Researcher: The target is a type IV toxin-antitoxin system AbiEi family antitoxin domain-containing protein from Actinomycetes. Our antibody Fv covers a largely helical surface, with an acidic stretch, several arginines and a tryptophan on a nearby strand.

Target sequence: MKEEVFVSFRYRRGRKHRNDKLWDIAVEQYGYVTTRDARTIGAGAIDLTKLAHRGQLSRAAHGVYRFDQLPVTARDEFMLAVLWTGSPRAALGHDTALAVYGLCDINPNKIHLVVPKENRIRRSGGEYYVLHHDDLDAEQIGWWEGIPTVAVPTAIDQGIQSGVPSGPLEQAISNARAVGRLTDEQHSRLVRSLEERA

Starting Fv: VH: QITLKESGPTLVKPTQTLTLTCTVSGFSLTKYSVNWIRQPPGKALEWLGVIGPSGSTDYNAAFMSRLTITKDNSKNQVVLTMNNMDPVDTATYYCARLPPGSVTSGLFYWGQGTLVTVSS VL: DIQMTQSPSSLSASVGDRVTITCKASQDIESNLAWYQQKPGKAPKLLIYDAAFRATGVPDRFSGSGYGTDFTFTISSLQPEDIATYFCQQYDSIPTTFGQGTKLEIK

Predicted complex (target, then binder):
Amino acid sequence: MKEEVFVSFRYRRGRKHRNDKLWDIAVEQYGYVTTRDARTIGAGAIDLTKLAHRGQLSRAAHGVYRFDQLPVTARDEFMLAVLWTGSPRAALGHDTALAVYGLCDINPNKIHLVVPKENRIRRSGGEYYVLHHDDLDAEQIGWWEGIPTVAVPTAIDQGIQSGVPSGPLEQAISNARAVGRLTDEQHSRLVRSLEERA
Amino acid sequence: QITLKESGPTLVKPTQTLTLTCTVSGFSLTKYSVNWIRQPPGKALEWLGVIGPSGSTDYNAAFMSRLTITKDNSKNQVVLTMNNMDPVDTATYYCARLPPGSVTSGLFYWGQGTLVTVSS
Amino acid sequence: DIQMTQSPSSLSASVGDRVTITCKASQDIESNLAWYQQKPGKAPKLLIYDAAFRATGVPDRFSGSGYGTDFTFTISSLQPEDIATYFCQQYDSIPTTFGQGTKLEIK
Repeated sequence: MKEEVFVSFRYRRGRKHRNDKLWDIAVEQYGYVTTRDARTIGAGAIDLTKLAHRGQLSRAAHGVYRFDQLPVTARDEFMLAVLWTGSPRAALGHDTALAVYGLCDINPNKIHLVVPKENRIRRSGGEYYVLHHDDLDAEQIGWWEGIPTVAVPTAIDQGIQSGVPSGPLEQAISNARAVGRLTDEQHSRLVRSLEERA
Repeated sequence: QITLKESGPTLVKPTQTLTLTCTVSGFSLTKYSVNWIRQPPGKALEWLGVIGPSGSTDYNAAFMSRLTITKDNSKNQVVLTMNNMDPVDTATYYCARLPPGSVTSGLFYWGQGTLVTVSS
Repeated sequence: DIQMTQSPSSLSASVGDRVTITCKASQDIESNLAWYQQKPGKAPKLLIYDAAFRATGVPDRFSGSGYGTDFTFTISSLQPEDIATYFCQQYDSIPTTFGQGTKLEIK
């Protein structure tokens, strides 16, 4: 009797309920779900591996899986890049942030990521990524289409420091001001910083 | 702008059923989960449950026998139903969008809360 | 379920003092920990997430640290407006759970 109650009580947390929970997470993350995500719902890495073996998930990177039935978008690769790092503090940065915000004419051929200085990434599959190690404050981290991305002023600062040509950076400062992504103080500071670089 | 707002009765008699509505704005219920959390006066917050994009639910075991969470995606509404209310269920009830995955920075959104008193 | 044990339960300090509050998780939650400020009659306000990251608009006198099971929240120089209850939340796994809170009073 008591054991039957325990079995009945836990039946709702079986494989079907876990698949639905993983799916719900994946909907929020461009179709991706990680081993870390699985832990949040009481599942494990083995559960993701089993789903992948059954063809219900595709392995996209170490510890990162995708429900291929969920819609594919041009943004998927950027979320995958962030998740690939395994860092909860990873963000798109530098040239990639400038590009995805649409603020200037820049088209990097690799995805630029920022992770904390202490993060050691030993994973394969990062040949199309550029890793920058920098300890950013929370105010320097923003969101682009639900993907962690350095804030607009930080992206421009990074471009100034890394030597992005002044033309694109002038575009970025002007366009960011025009769409309300810079305060007057931030705009003035960035203009001065770019001028002082030259 | 992302907002959540709880509405419903502020006074319920013992044994009655509580129904609260969370109305959301600035995001889609087809993409984001919504949680219910309560706080009895002077006590810690207690997570009640969550409803996800698919309509799948998960409940705190302590409440699951009398708790139901439903939603209407087109109305931007999430509904908490709690049967057989008791004076110990007096609490401020919140709906919230909390981070569910690996990407968590800046994704905590809480409603203002609504106080529900259970008394004769 | 992951239990969050917070200490102290209450604390009285003077303006300008350094205040430290701790949370201990019953199992490894990595850095999946948030700290909140709650003033009477108000919803919780997020201060710190990912154990150490300040939320947008939060003054830099608020900080957090820790990894695994032991976490610390610090106010480096207490201000009069910091009177509130502070509590932690783990979001490593469902059910998300909360510390019982620390009531902070100013002398």

Modeller: Every structure and binding outcome here is a computed prediction, not a measurement. HC and LC mark the binder's heavy and light chains, numbered sequentially along each chain. At the start, HC covers target D24, E28, D37 and W143, while LC faces target R36, R39 and R89.

Researcher: Is predicted binding lost with HC P53->K + HC S102->H + HC S105->Y?

Modeller: Yes, predicted binding declines sharply. Originally, HC P53 rests on target D24 and V27, HC S102 hydrogen-bonds to target Q29, T34 and D37, and HC S105 contacts target W143. The variant has no reliable placement. Larger side chains may crowd these sites, but no single substitution can be blamed. The start remains the running best.

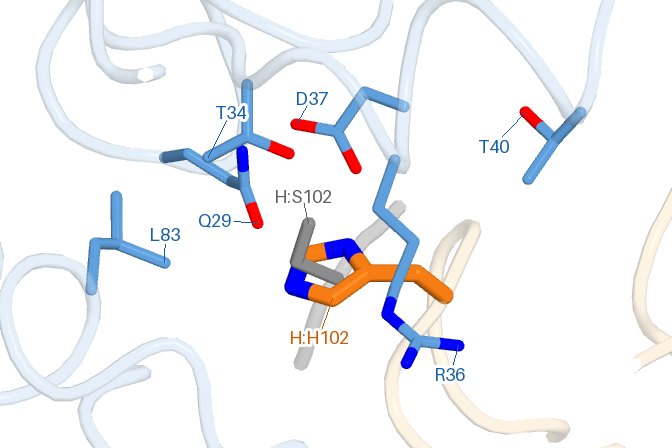
HC S102->H is shown with target Q29, T34, R36 and D37, with the old side chain gray, the new one orange and target residues blue. Here and below, any dashes link polar atoms that lie close in one sampled model; only those that persist from model to model count as bonds in the text.

Researcher: Does HC S33->H + HC L107->R sacrifice modelled binding strength?

Modeller: No, modelled strength improves. In CDR-H1, HC H33 keeps the serine's hydrogen bonds to target E28 and adds packing against target D24 and I25. In CDR-H3, HC 107 trades packing on target W143 for a salt bridge to target E28 and a hydrogen bond to the target G146 backbone. Elsewhere, HC S56 gains hydrogen bonds to target D24, and HC V103 leaves target W143. Fuller packing and charge pairing could both contribute. Both substitutions carry forward.

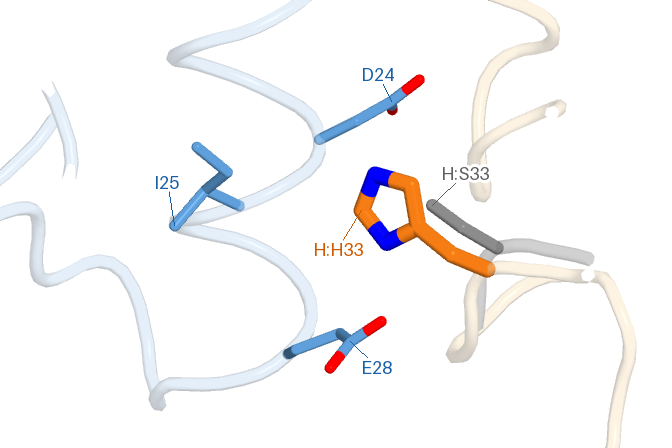
HC S33->H is shown with target D24, I25 and E28.

Researcher: Is the HC T30->S design predicted to bind more tightly than the running best?

Modeller: No, predicted binding is essentially unchanged. Either residue only grazes target V27, so the threonine's methyl group probably matters little. A backbone hydrogen bond appears between HC T104 and target P88 without evident benefit. HC T30 stays.

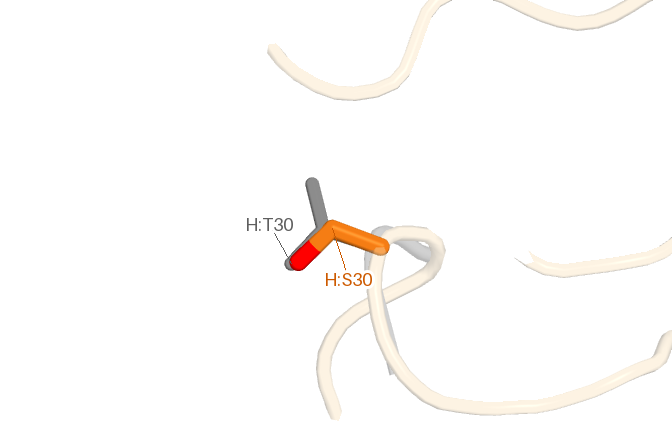
HC T30->S is shown, with no target residue near enough to draw.

Researcher: Judge HC G52->K + LC S31->N + LC D50->P: does computed binding drop?

Modeller: Yes, computed binding drops steeply. HC G52 and LC S31 make only marginal contact beforehand, but LC D50, in CDR-L2, lies against target P88 and holds target R89 through a salt bridge and a backbone hydrogen bond. Proline removes that charge and constrains the backbone, a possible cause, though the variant's contacts are too uncertain to read. None is kept.

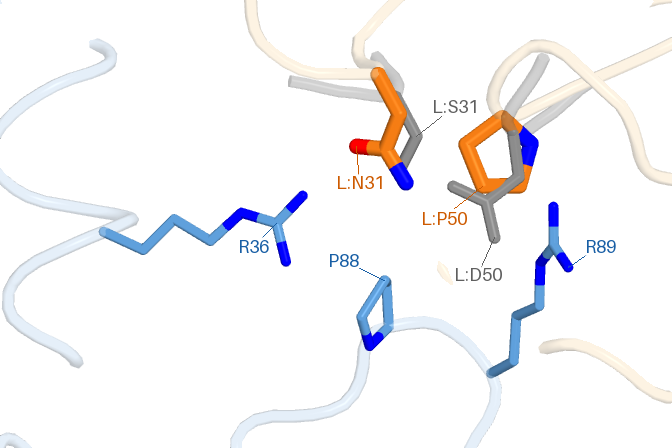
LC D50->P and LC S31->N are laid onto the earlier design's pose beside target R36, P88 and R89.

Researcher: Is HC S56->R + LC I94->L expected to give a better binder than the running best?

Modeller: No, it is predicted to be a far poorer binder, with no dependable pose. HC S56, in CDR-H2, touches target D20 and hydrogen-bonds to target D24, while LC I94 pairs its backbone with that of target T40. Arginine may be too long here despite its complementary charge, or leucine's different branching may disturb CDR-L3. The running best stands.

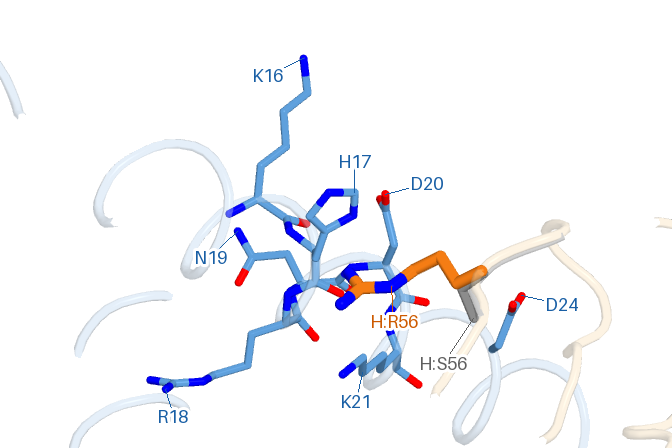
HC S56->R is laid onto the earlier design's pose near target D20, K21 and D24.

Researcher: Is modelled binding lost with HC S102->K + LC F53->Y?

Modeller: Yes, modelled binding declines greatly. HC S102 hydrogen-bonds to target D37, whereas the lysine merely brushes target E28. LC Y53 still lies on target R89 and adds hydrogen bonds to it and target E118, but loses the phenylalanine's packing on target A138 and I141. The binder shifts, and HC Y32 loses its packing on target E28. Lysine may not fit the serine's site, though its effect is not isolated. Neither is kept.

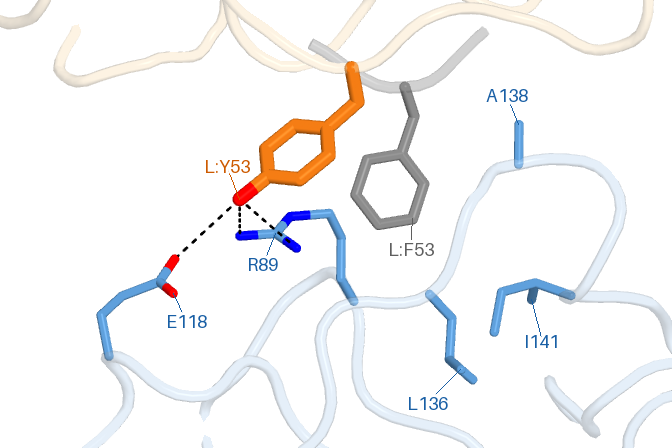
LC F53->Y is shown with target R89, E118, A138 and I141.

Researcher: Does HC S54->R + HC T57->D + LC E30->Y sacrifice predicted strength?

Modeller: Yes, a great deal of predicted strength is sacrificed. HC T57 hardly reaches target K21, but HC S54 hydrogen-bonds to target D24, and LC E30 forms salt bridges with target R36 and R39. No trustworthy complex emerges for the variant. Replacing a compact hydrogen-bonding residue and removing a paired charge are both plausible costs. All three are set aside.

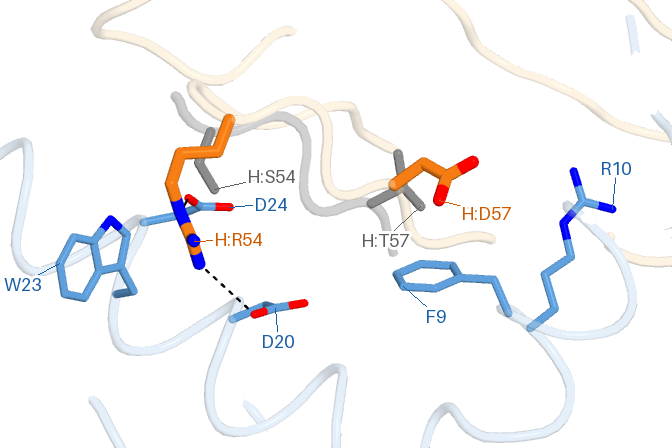
HC S54->R and HC T57->D are shown with target F9, R10, D20, W23 and D24.

Researcher: Judge HC S105->G: does predicted binding drop?

Modeller: No, predicted binding climbs. In the running best this CDR-H3 serine only skims target W143, and glycine does the same, so the contacts do not explain the gain. Glycine might let the loop adopt a less strained shape. The substitution carries forward.

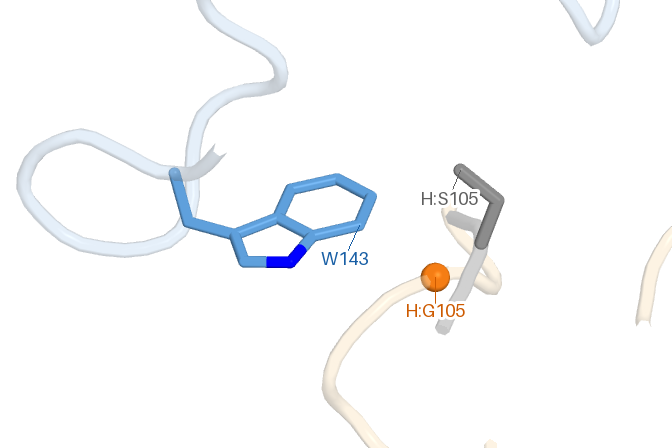
HC S105->G is shown with target W143.

Researcher: Does HC D58->W + LC R54->L bind more tightly than the running best in the predictions?

Modeller: No; predicted binding is much weaker. HC D58 packs against target K21 and forms a salt bridge with it, and LC R54 leans on target A138. The variant cannot be placed with confidence. Tryptophan cannot replace the charge pair, which may explain part of the loss. Both original residues stay.

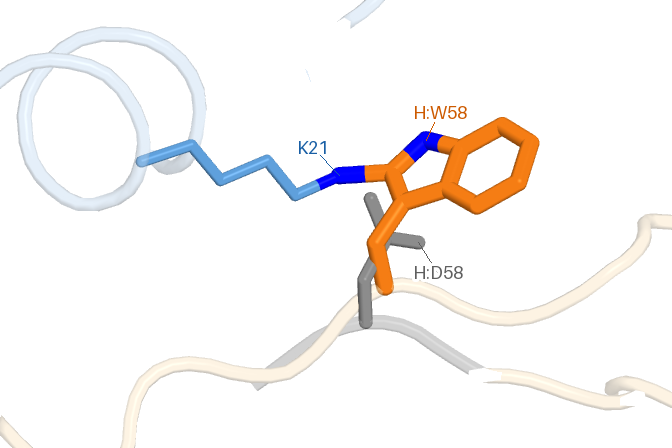
HC D58->W is shown with target K21.

Researcher: Is the HC Y32->G + LC N32->D + LC P95->S design a better predicted binder than the running best?

Modeller: Yes, it is predicted to be the better binder. LC N32, in CDR-L1, scarcely meets target R36 in the running best, whereas aspartate forms a salt bridge with it. HC G32 gives up the tyrosine's packing on target E28, and HC R97 gains a salt bridge there, perhaps using the vacated room. Neither residue at LC 95 makes steady contact.

HC K31 also gains packing on target V27, and HC R107 on target W143, while backbone hydrogen bonds to target D24 and G146 are lost. The new charge pairs plausibly help, but credit belongs to the three substitutions together, and all carry forward.

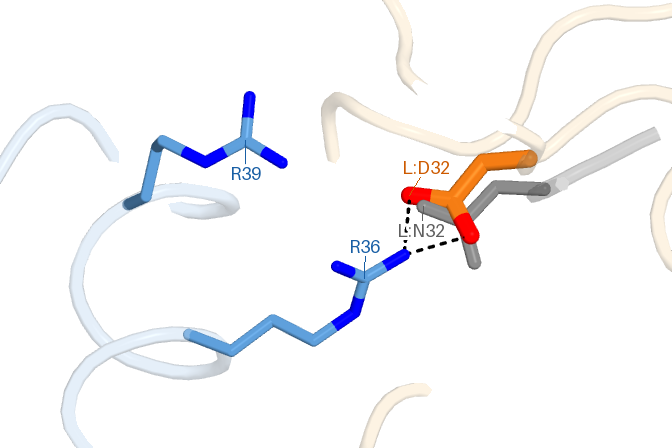
LC N32->D is shown with target R36 and R39.

Researcher: Is computed binding lost with HC G32->F + HC R97->Y?

Modeller: Yes, computed binding declines. Both rings pack against target E28, and the tyrosine hydrogen-bonds to it, but the arginine's salt bridge is gone. HC P100 exchanges packing on target I25 for a backbone hydrogen bond to target T40, and HC V103 leaves target M79. This suggests target E28 is better served by a positive charge than by aromatic cover. Neither is kept.

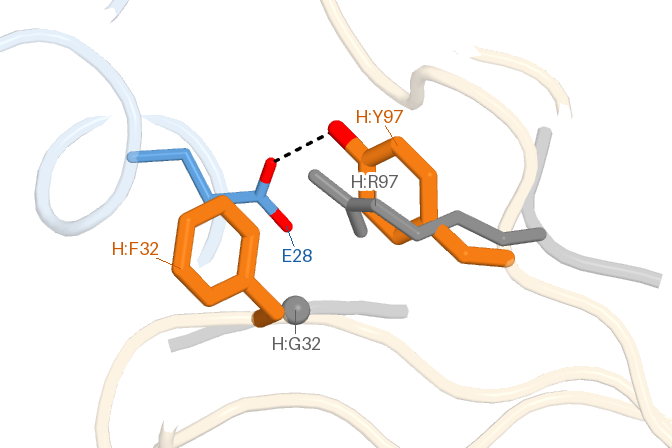
HC R97->Y and HC G32->F are shown with target E28.

Researcher: Does HC P53->R + HC S56->P sacrifice expected binding strength?

Modeller: Yes, expected strength falls heavily, and the pose is unresolved. Beforehand, HC P53 sits on target D24 and V27, and HC S56 touches target D20 and hydrogen-bonds to target D24. Removing one proline and introducing another could reshape CDR-H2, besides deleting the serine's hydroxyl. The running best is unchanged.

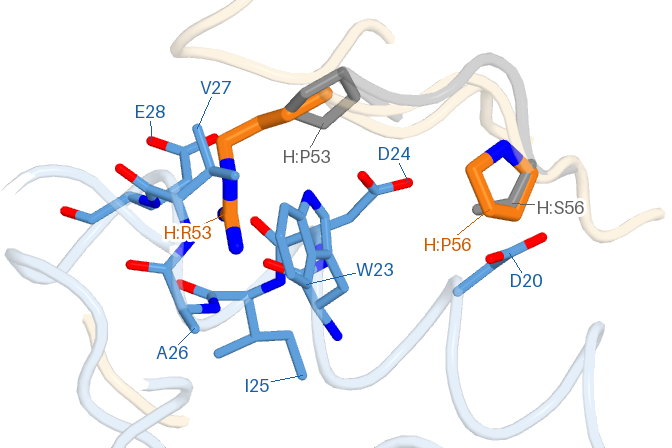
HC P53->R and HC S56->P are laid onto the earlier design's pose near target D20, D24 and V27.

Researcher: Is the LC F53->R design modelled to bind more tightly than the running best?

Modeller: No, modelled binding is about the same. Phenylalanine packs against target R89 and A138. Arginine packs against target R89 and I141 and hydrogen-bonds to the target R89 backbone. The exchange appears roughly even, and LC F53 stays.

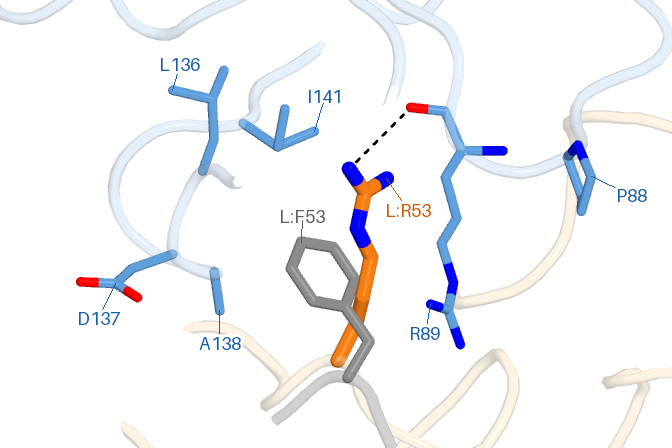
LC F53->R is shown with target R89, A138 and I141.

Researcher: Judge HC G101->D + LC D50->K: does predicted binding drop?

Modeller: Yes, predicted binding drops a long way. HC G101 lightly touches target I25, Q29 and D37, while the aspartate packs against target I25. LC K50 rests on target P88, losing the backbone hydrogen bond to target R89. The binder shifts, and despite new contacts, including a salt bridge from LC R54 to target E139, HC S102 loses its hydrogen bonds to target Q29 and T34. Like charges near target D37 and R89 may be responsible. Neither is kept.

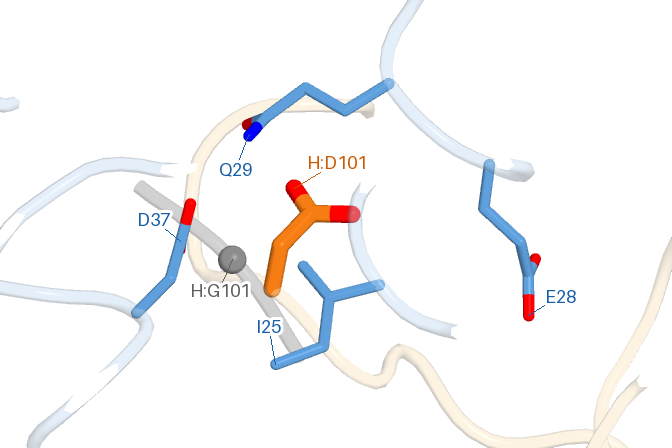
HC G101->D is shown with target I25, E28, Q29 and D37.

Researcher: Which design is best overall?

Modeller: It carries HC Y32->G + HC S33->H + HC S105->G + HC L107->R + LC N32->D + LC P95->S. It is predicted to bind far better than the start, with a confidently modelled interface.

Final Fv: VH: QITLKESGPTLVKPTQTLTLTCTVSGFSLTKGHVNWIRQPPGKALEWLGVIGPSGSTDYNAAFMSRLTITKDNSKNQVVLTMNNMDPVDTATYYCARLPPGSVTGGRFYWGQGTLVTVSS VL: DIQMTQSPSSLSASVGDRVTITCKASQDIESDLAWYQQKPGKAPKLLIYDAAFRATGVPDRFSGSGYGTDFTFTISSLQPEDIATYFCQQYDSISTTFGQGTKLEIK

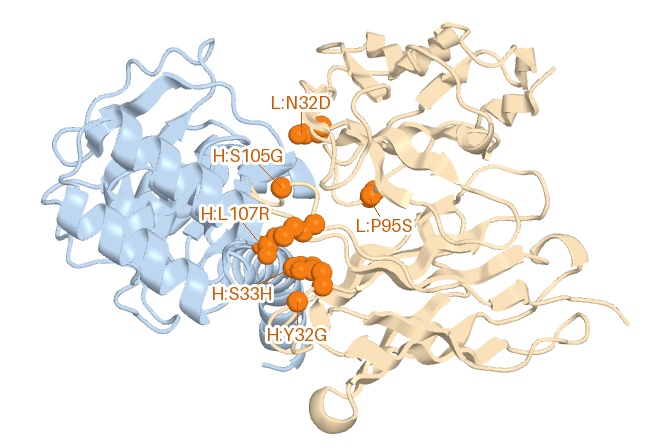
The whole final complex shows the target in pale blue and the binder in pale orange, with side chains that differ from the start as orange spheres.

Researcher: What does this target want from a binder?

Modeller: The predictions favor matched charges: acidic LC E30, D32 and D92 against target R36 and R39, HC D58 against target K21, and basic HC R97 against target E28, which HC H33 also hydrogen-bonds. They favor keeping small polar residues, HC S54 and S56 at target D24 and HC S102 at target T34 and D37, along with LC D50 beside target R89.

Packing comes from HC P53 on target V27, HC V103 on target M79 and P148, HC R107 on target W143, and LC I94 on target I41. Glycine at HC 105 is the only gain isolated to one substitution, while HC 30 tolerates serine and LC 53 arginine.

The predictions disfavor designs that put bulky residues in place of the hydrogen-bonding serines, remove paired charges, bring like charges together or rearrange prolines in CDR-H2. Those warnings come from combined substitutions, so each individual cost remains an inference.